# Antibody edits at the surface of an Lrp/AsnC family regulator

The target is an Lrp/AsnC family transcriptional regulator from Pseudomonadota.

Target sequence: MQNLEDSGVITKRVALLDPDKLNIGVTVFVRIKTNQHTYEWLDNFAKGIEKIDEVIELYRMSGDIDYLLRVVVPDIQGFDAVYKRLISIADLADVSSNFAMEKIKYTTKLPLNYAG

Starting Fv, numbered sequentially along each chain: VH: EVQLVESGGGLVQPGGSLRLSCAASGFNFSLFGMNWVRQAPGKGLEWVGEIQSKTFDYTTHYAESVKGRFTISRDDSKNSLYLQMNSLKTEDTAVYYCARDPPPGGDNPDNPNFISPWGQGTTVTVSS VL: DIVMTQTPLSLSVTPGQPASISCKSSQSLAYSEDITLLNWVLQKPGQSPQRLIYEASNRDSGVPDRFSGSGSGTDFTLKISRVEAEDVGVYYCMQSLGLLTFGQGTKLEIK

Predicted complex (target, then binder):
Amino acid sequence: MQNLEDSGVITKRVALLDPDKLNIGVTVFVRIKTNQHTYEWLDNFAKGIEKIDEVIELYRMSGDIDYLLRVVVPDIQGFDAVYKRLISIADLADVSSNFAMEKIKYTTKLPLNYAG
Amino acid sequence: EVQLVESGGGLVQPGGSLRLSCAASGFNFSLFGMNWVRQAPGKGLEWVGEIQSKTFDYTTHYAESVKGRFTISRDDSKNSLYLQMNSLKTEDTAVYYCARDPPPGGDNPDNPNFISPWGQGTTVTVSS
Amino acid sequence: DIVMTQTPLSLSVTPGQPASISCKSSQSLAYSEDITLLNWVLQKPGQSPQRLIYEASNRDSGVPDRFSGSGSGTDFTLKISRVEAEDVGVYYCMQSLGLLTFGQGTKLEIK
């Protein structure tokens, strides 16, 4: 364990929380398209997203969409509030949202066998 | 350059019908919820109803005073919001404004998505 | 629906003097610890409404710094530190947490 921290393989230690007990059990995946492809635009967008606690993941994507967000909220009214903040941060060409209907597999346990 | 322009107001008799339009420009209309707000002569602002964006299946909500008589619709391909008013009463006499859903927050006040635009209003008079 | 109650409904103010308008909501307007969905709107004579304050205390672009909003939960205040002639009009508080609702309005006049 100490060797993994010294090498930086272990970066942080955190508690795993039950989102249902925090009233944030609804997950929404938000897919974003933009006509703006500069680093300045991305920096502004990312800074705006940092202020939205309900957005817990942001990825720049390859393929048909530009960004993917994972959003956690109590219900559809909670998502409406996040959505309104999201669309006000920057000019977006399209926003589509998919509610996760069932969490079938979710883990932070990383596979260790590929480490060389 | 964000603009909302209402039209379709006029004089109508009680029991009549009227359709108002709101033309939007300068922003991506399809992403935003929209509201109708009215103001009777000498009175305050009264929310009439809303229509949500496509993400929320264009769900509508109405003030109790107009429920069943007014219908809000939108056409995102034309950047247009509509208010169909049926069974009009004298108390529906007002200036009608369209307004984009107010943003809940923003750090850059010069961003057109952080402003809370209102149209200039269109006057509806319901009188014999 | 969230009921918004404004006091006073009318103010008559000597130029250069302060003004204060109170707004009380029937339930908390806190969306989160940091975000309160209370707005202040001004309608000048003959004009359409325009927002002055969002999130209880943040001025919109172009709003003079003599306007300040404060409050949290259910109790909010709009203050004008030195009233000017251009400030005349009707001030509304408006909540955007749920379906939009407005206070009754406060008419500000210069005496």
């Amino acid at each position: 364990m100490q060797n993994l921290e010294d090498s930086g393989v272990i970066t942080k230690r955190v508690a795993l929380l039950d989102p249902d007990k925090l009233n944030i059990g609804v997950t929404v995946f938000v897919r974003i398209k933009t006509n703006q492809h500069t680093y300045e635009w991305l920096d502004n967008f990312a800074k705006g997203i940092e202020k939205i606690d309900e957005v817990i993941e942001l990825y720049r994507m390859s393929g048909d969409i530009d960004y993917l967000l994972r959003v956690v909220v109590p219900d559809i009214q909670g998502f409406d509030a996040v959505y309104k903040r999201l669309i006000s941060i920057a000019d977006l060409a399209d926003v589509s949202s998919n509610f996760a209907m069932e969490k079938i597999k979710y883990t932070t346990k990383l596979p260790l066998n590929y480490a060389g | 350059e964000v603009q909302l322009v209402e039209s379709g107001g006029g004089l109508v008799q009680p029991g009549g019908s009227l359709r108002l339009s709101c033309a939007a420009s300068g922003f991506n209309f399809s992403l935003f919820g929209m509201n109708w707000v009215r103001q009777a002569p000498g009175k305050g602002l009264e929310w009439v109803g809303e229509i949500q964006s496509k993400t929320f299946d264009y769900t509508t909500h109405y003030a109790e005073s107009v429920k069943g008589r007014f219908t809000i619709s939108r056409d995102d391909s034309k950047n247009s919001l509509y208010l169909q008013m049926n069974s009009l009463k004298t108390e529906d006499t007002a200036v009608y404004y369209c307004a984009r859903d107010p943003p809940p927050g923003g750090d850059n006040p010069d961003n057109p998505n952080f402003i809370s635009p209102w149209g200039q209003g269109t006057t509806v008079t319901v009188s014999s | 629906d969230i009921v918004m109650t404004q006091t006073p409904l009318s103010l008559s103010v000597t130029p250069g003097q302060p003004a204060s308008i109170s707004c009380k909501s029937s339930q908390s307007l806190a969306y989160s610890e940091d975000i309160t969905l209370l707005n202040w709107v001004l309608q000048k004579p003959g004009q359409s409404p325009q927002r002055l304050i969002y999130e209880a205390s943040n001025r919109d672009s172009g709003v003079p710094d003599r306007f300040s909003g404060s409050g949290s939960g259910t109790d909010f205040t709009l203050k004008i530190s030195r009233v000017e002639a251009e400030d005349v009009g009707v001030y509304y508080c408006m909540q955007s947490l749920g379906l939009l609702t407005f206070g009754q309005g406060t008419k500000l006049e210069i005496k």

Structures and binding outcomes alike are in silico predictions, drawn from a modelled interface rather than measured.

## CDR-H1 and the patch around target Leu92

The first mutant, heavy L31Y, is expected to reduce affinity greatly, so the starting design remains the parent. Heavy Leu31 nestles against target Ile87, Leu92 and Val95 while its backbone hydrogen-bonds to target Tyr83. With tyrosine there, the complex cannot be placed reliably, leaving no new contacts to inspect. The likeliest reading is that this hydrophobic patch fits leucine but cannot take a longer, rigid ring with a polar tip.

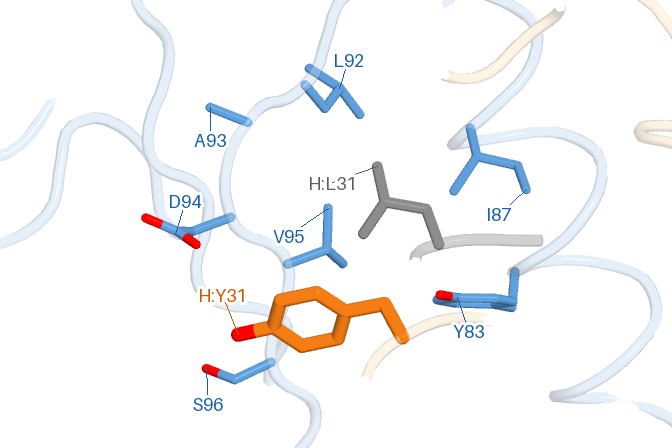
Heavy L31Y, with the old side chain gray and the new one orange, beside target residues in blue, including Tyr83, Ile87, Leu92 and Val95. Throughout, dashed lines are the polar contacts of just the one model drawn; the description keeps to bonds found in a majority of the models.

## CDR-H3, CDR-L3 and the target helix

With heavy P104I the modelled interaction gets stronger, and this mutant becomes the parent. The proline rested on target Lys84 and Arg85. Isoleucine keeps both, reaches target Ala81 one turn along the helix, and makes a backbone hydrogen bond to target Ser88. Lysine and arginine have long aliphatic stems, which together with the alanine probably offer a good shelf for a branched hydrophobe.

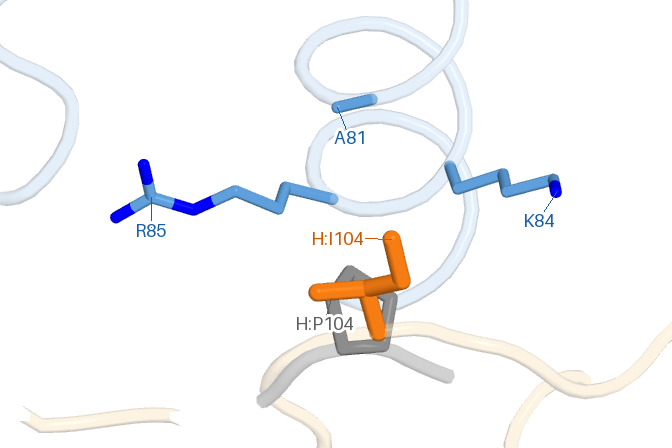
Heavy P104I beside target Ala81, Lys84 and Arg85.

Light G98T leaves predicted affinity about where it was and is not kept. Neither glycine nor threonine holds a lasting contact with the target from this CDR-L3 position in this parent.

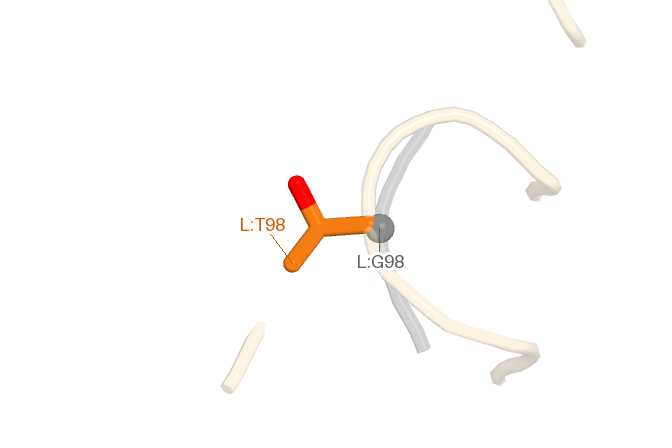
Light G98T, with no target residue near enough to draw.

Heavy I104E underperforms in silico, so the isoleucine stays. Glutamate might seem a natural partner for target Lys84 and Arg85, but it forms no salt bridge and merely leans on the lysine, giving up target Ala81, Arg85 and Ser88. Heavy Asp101 also loses its salt bridge to that lysine. Covering the helix apparently matters more here than matching its charge.

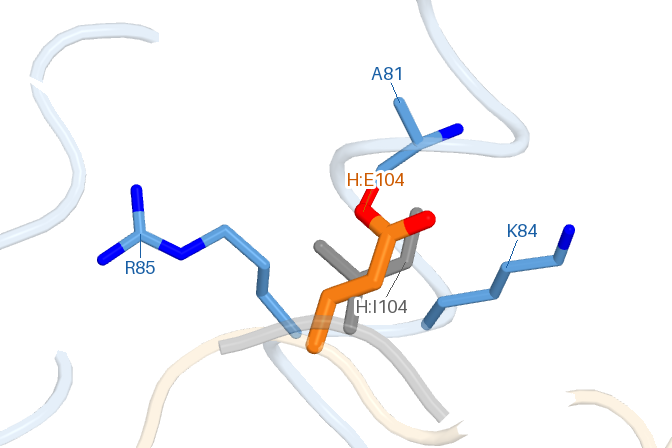
Heavy I104E beside target Ala81, Lys84 and Arg85.

## CDR-H2 at the target strand, and the CDR3 loops

Heavy T55P/F114N with light G98T is expected to enhance affinity, and all three edits pass into the new parent. Heavy Thr55 lay against target Phe79 and Tyr83. Proline keeps the tyrosine and engages the target strand, contacting Val95 and Ser96 and hydrogen-bonding through its backbone to Ser97. Its ring may also steady the loop.

Heavy Asn114 bonds to the backbone of target Ser88, where the parent's phenylalanine had no persistent contact, and light Thr98 now bonds to target Gln77. Light G98T made no difference alone, which points toward the heavy edits, but their shares cannot be separated.

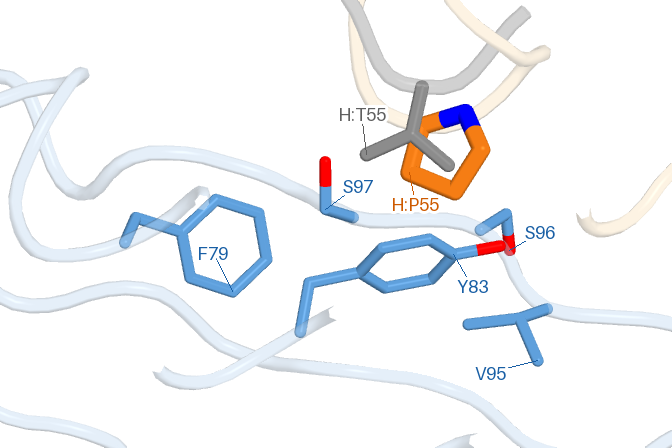
Heavy T55P among target Phe79, Tyr83, Val95, Ser96 and Ser97.

The modelled interaction is essentially unchanged by heavy D101E/P103S/N113L, and the parent stands. Heavy Glu101 turns simple contact with target Lys84 into a salt bridge, but comes close to the like charge of target Asp80. Heavy Leu113 exchanges the asparagine's hydrogen bonds to the target backbone at Ile87 and Ala90 for packing against Ser88 and Ala90, while heavy Asn111 and Asn114 lose their bonds to target Ser88. Heavy residue 103 only grazes the surface either way. Gains and losses plausibly cancel.

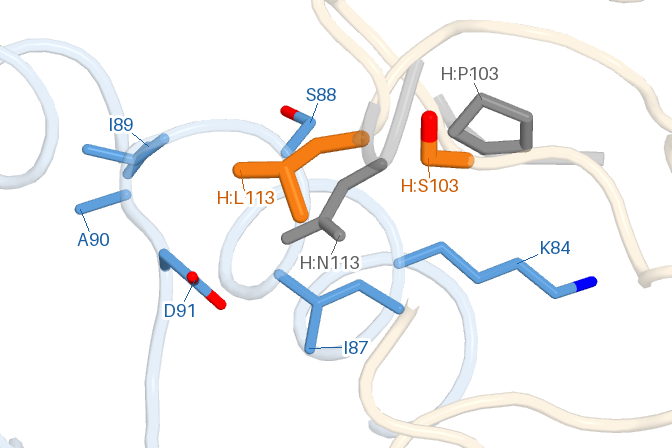
Heavy P103S/N113L near target Lys84, Ile87, Ser88 and Ala90.

Heavy P55W/D101E/P102D makes the modelled interaction much weaker and is dropped. Tryptophan covers the same target residues as proline, but trades the bond to Ser97 for one to the Val95 backbone. Heavy Glu101 forms a salt bridge with target Lys84, which heavy residue 102 only brushes before and after. Elsewhere, heavy Asn28 and Leu31 let go of target Leu92, and heavy Lys54 loses its salt bridge to target Asp94. The bulky indole may be displacing its neighbours, though removing a CDR-H3 proline could also contribute.

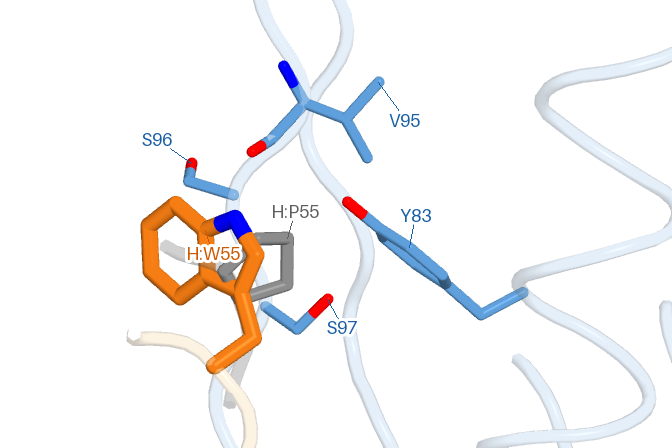
Heavy P55W against target Tyr83, Val95, Ser96 and Ser97.

Light T98S performs about like the parent in silico and is not adopted. The hydrogen bond to target Gln77 disappears, as does the one from heavy Asn114 to target Ser88, suggesting that neither bears much load.

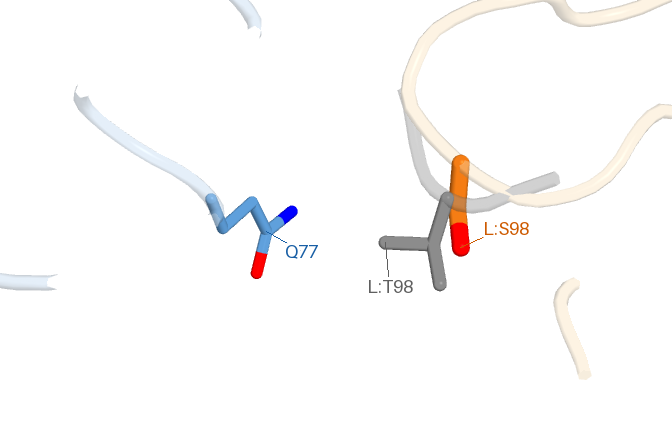
Light T98S beside target Gln77.

For light S96G, predicted affinity again holds level, and the serine stays. Both residues only skim target Lys84, so the hydroxyl seems to have little to offer the interface.

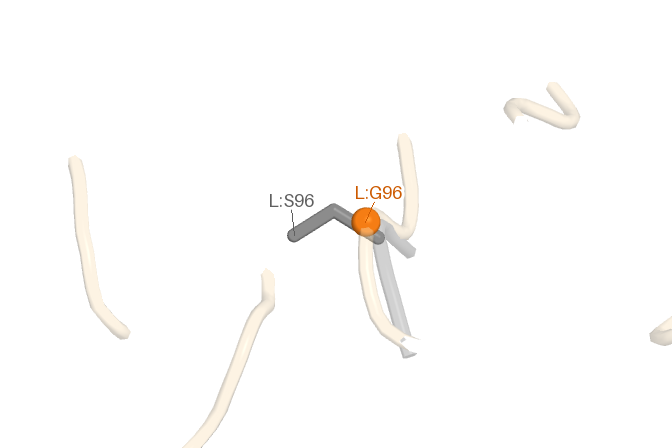
Light S96G, with no target residue within drawing range.

## Around target Tyr83, and the interface rim

Heavy G33H outperforms the parent in silico and replaces it. Glycine made no stable contact, whereas histidine hydrogen-bonds to target Asp80 and lies against Tyr83. Heavy Ser53 also gains a hydrogen bond to that tyrosine. An imidazole offers both a flat face and a hydrogen-bond donor, which probably suits a site where an aromatic ring adjoins a carboxylate.

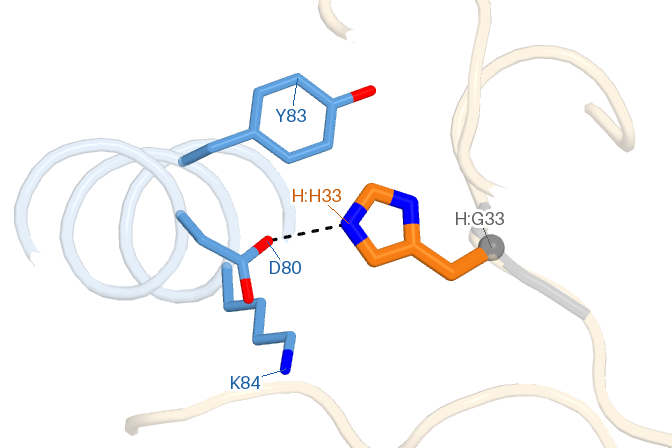
Heavy G33H beside target Asp80, Tyr83 and Lys84.

Light I35L/S96E/T98S has no appreciable effect on expected affinity and is set aside. In the light chain, residue 35 has no firm contact in either form, Glu96 remains at the fringe of target Lys84, and Ser98 loses an already faint contact with target Gln77. Light Tyr31 also releases target Arg85 without evident net cost, so this side of the interface looks forgiving.

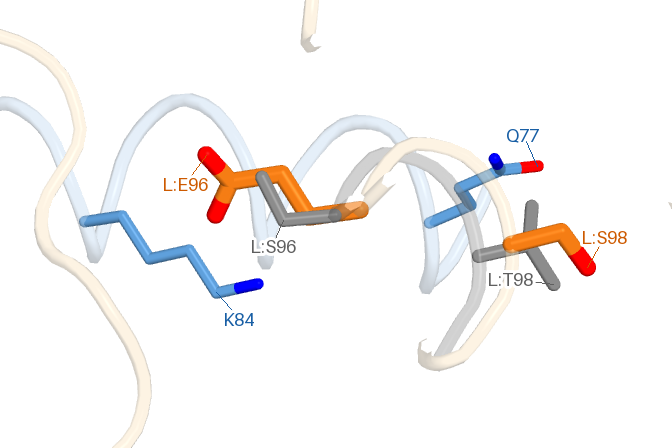
Light S96E/T98S near target Gln77 and Lys84.

Heavy D110G is likewise neutral in silico, leaving the parent in place. Although this position belongs to CDR-H3, neither aspartate nor glycine consistently engages the target.

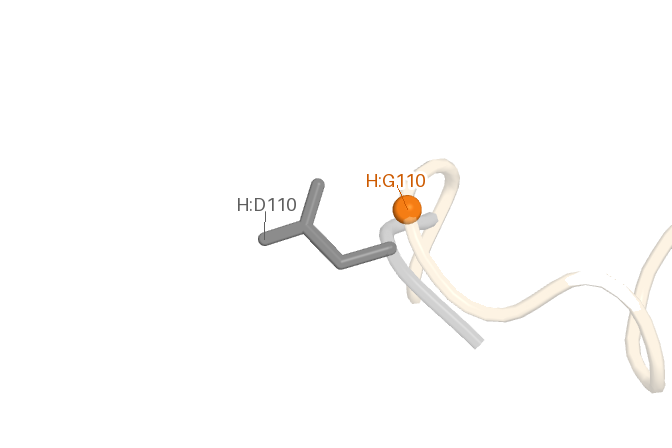
Heavy D110G, with no target residue close enough to show.

Heavy S53D is expected to reduce affinity, so the serine is retained. Aspartate preserves the hydrogen bond to target Tyr83 and even presses against it, but heavy His33 loses its packing on that ring, and light Tyr31 its hydrogen bond to target Arg85. A larger, charged group may crowd the site and be costly to strip of water.

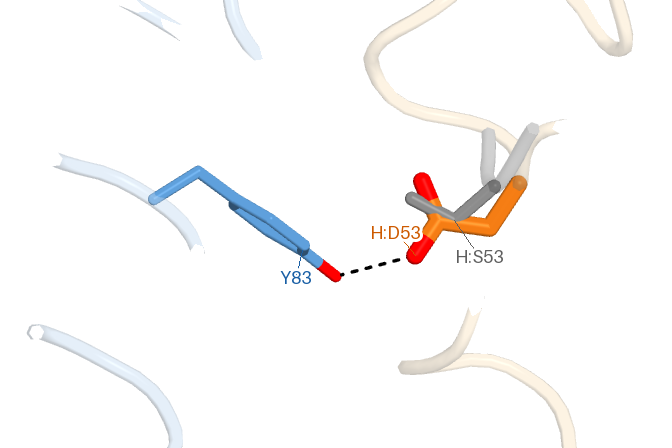
Heavy S53D beside target Tyr83.

With heavy H33G/P55F/D101E, the modelled interaction gets far weaker, and the parent is kept. Removing the histidine erases its contacts with target Asp80 and Tyr83, and the bond from heavy Ser53 goes too. Heavy Phe55 retains proline's packing partners but lacks the bond to target Ser97, while heavy Phe56 comes away from target Ile76 and Phe79. The salt bridge from heavy residue 101 to target Lys84 survives. The damage therefore probably arises at heavy positions 33 and 55, in unknown proportion.

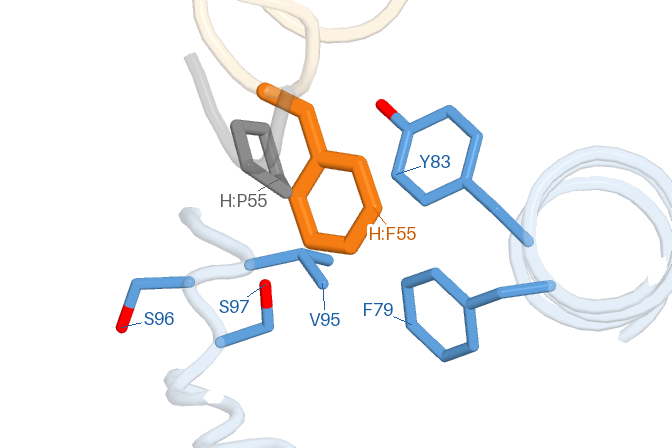
Heavy P55F among target Phe79, Tyr83, Val95, Ser96 and Ser97.

## The interface as a whole

The best design carries heavy G33H/T55P/P104I/F114N and light G98T. It far outperforms the starting Fv in silico, with moderate confidence in its predicted interface.

Final sequence: VH: EVQLVESGGGLVQPGGSLRLSCAASGFNFSLFHMNWVRQAPGKGLEWVGEIQSKPFDYTTHYAESVKGRFTISRDDSKNSLYLQMNSLKTEDTAVYYCARDPPIGGDNPDNPNNISPWGQGTTVTVSS VL: DIVMTQTPLSLSVTPGQPASISCKSSQSLAYSEDITLLNWVLQKPGQSPQRLIYEASNRDSGVPDRFSGSGSGTDFTLKISRVEAEDVGVYYCMQSLTLLTFGQGTKLEIK

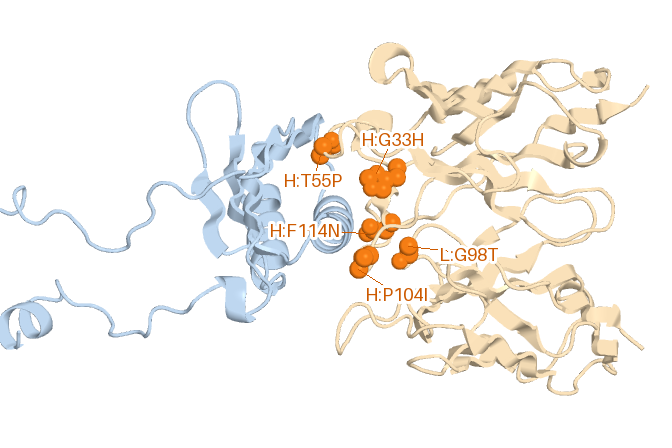
The final complex, with the target pale blue, the binder pale orange and the side chains that differ from the start as orange spheres.

The predictions favor a binder whose heavy chain covers the target helix from Ile76 to Ile89 and the adjoining strand. The clearest preferences, each isolated by a single edit, are a branched hydrophobe, isoleucine, at heavy 104 over target Ala81, Lys84 and Arg85, and histidine at heavy 33 against target Asp80 and Tyr83. They also favor keeping leucine at heavy 31 and a small, neutral serine at heavy 53. Proline at heavy 55 appears to suit the strand, although it arrived with other edits.

Around these, heavy Phe32 and Phe56 supply aromatic packing, heavy Lys54 and Asp101 pair with target Asp94 and Lys84 respectively, and heavy Asn28, Asn111 and Asn113 hydrogen-bond to the target backbone. The light-chain positions tried and heavy 110 seem to matter little. The predictions disfavor tyrosine at heavy 31, acidic residues at heavy 53 or 104 and, more tentatively because they appeared only in combinations, large aromatics at heavy 55.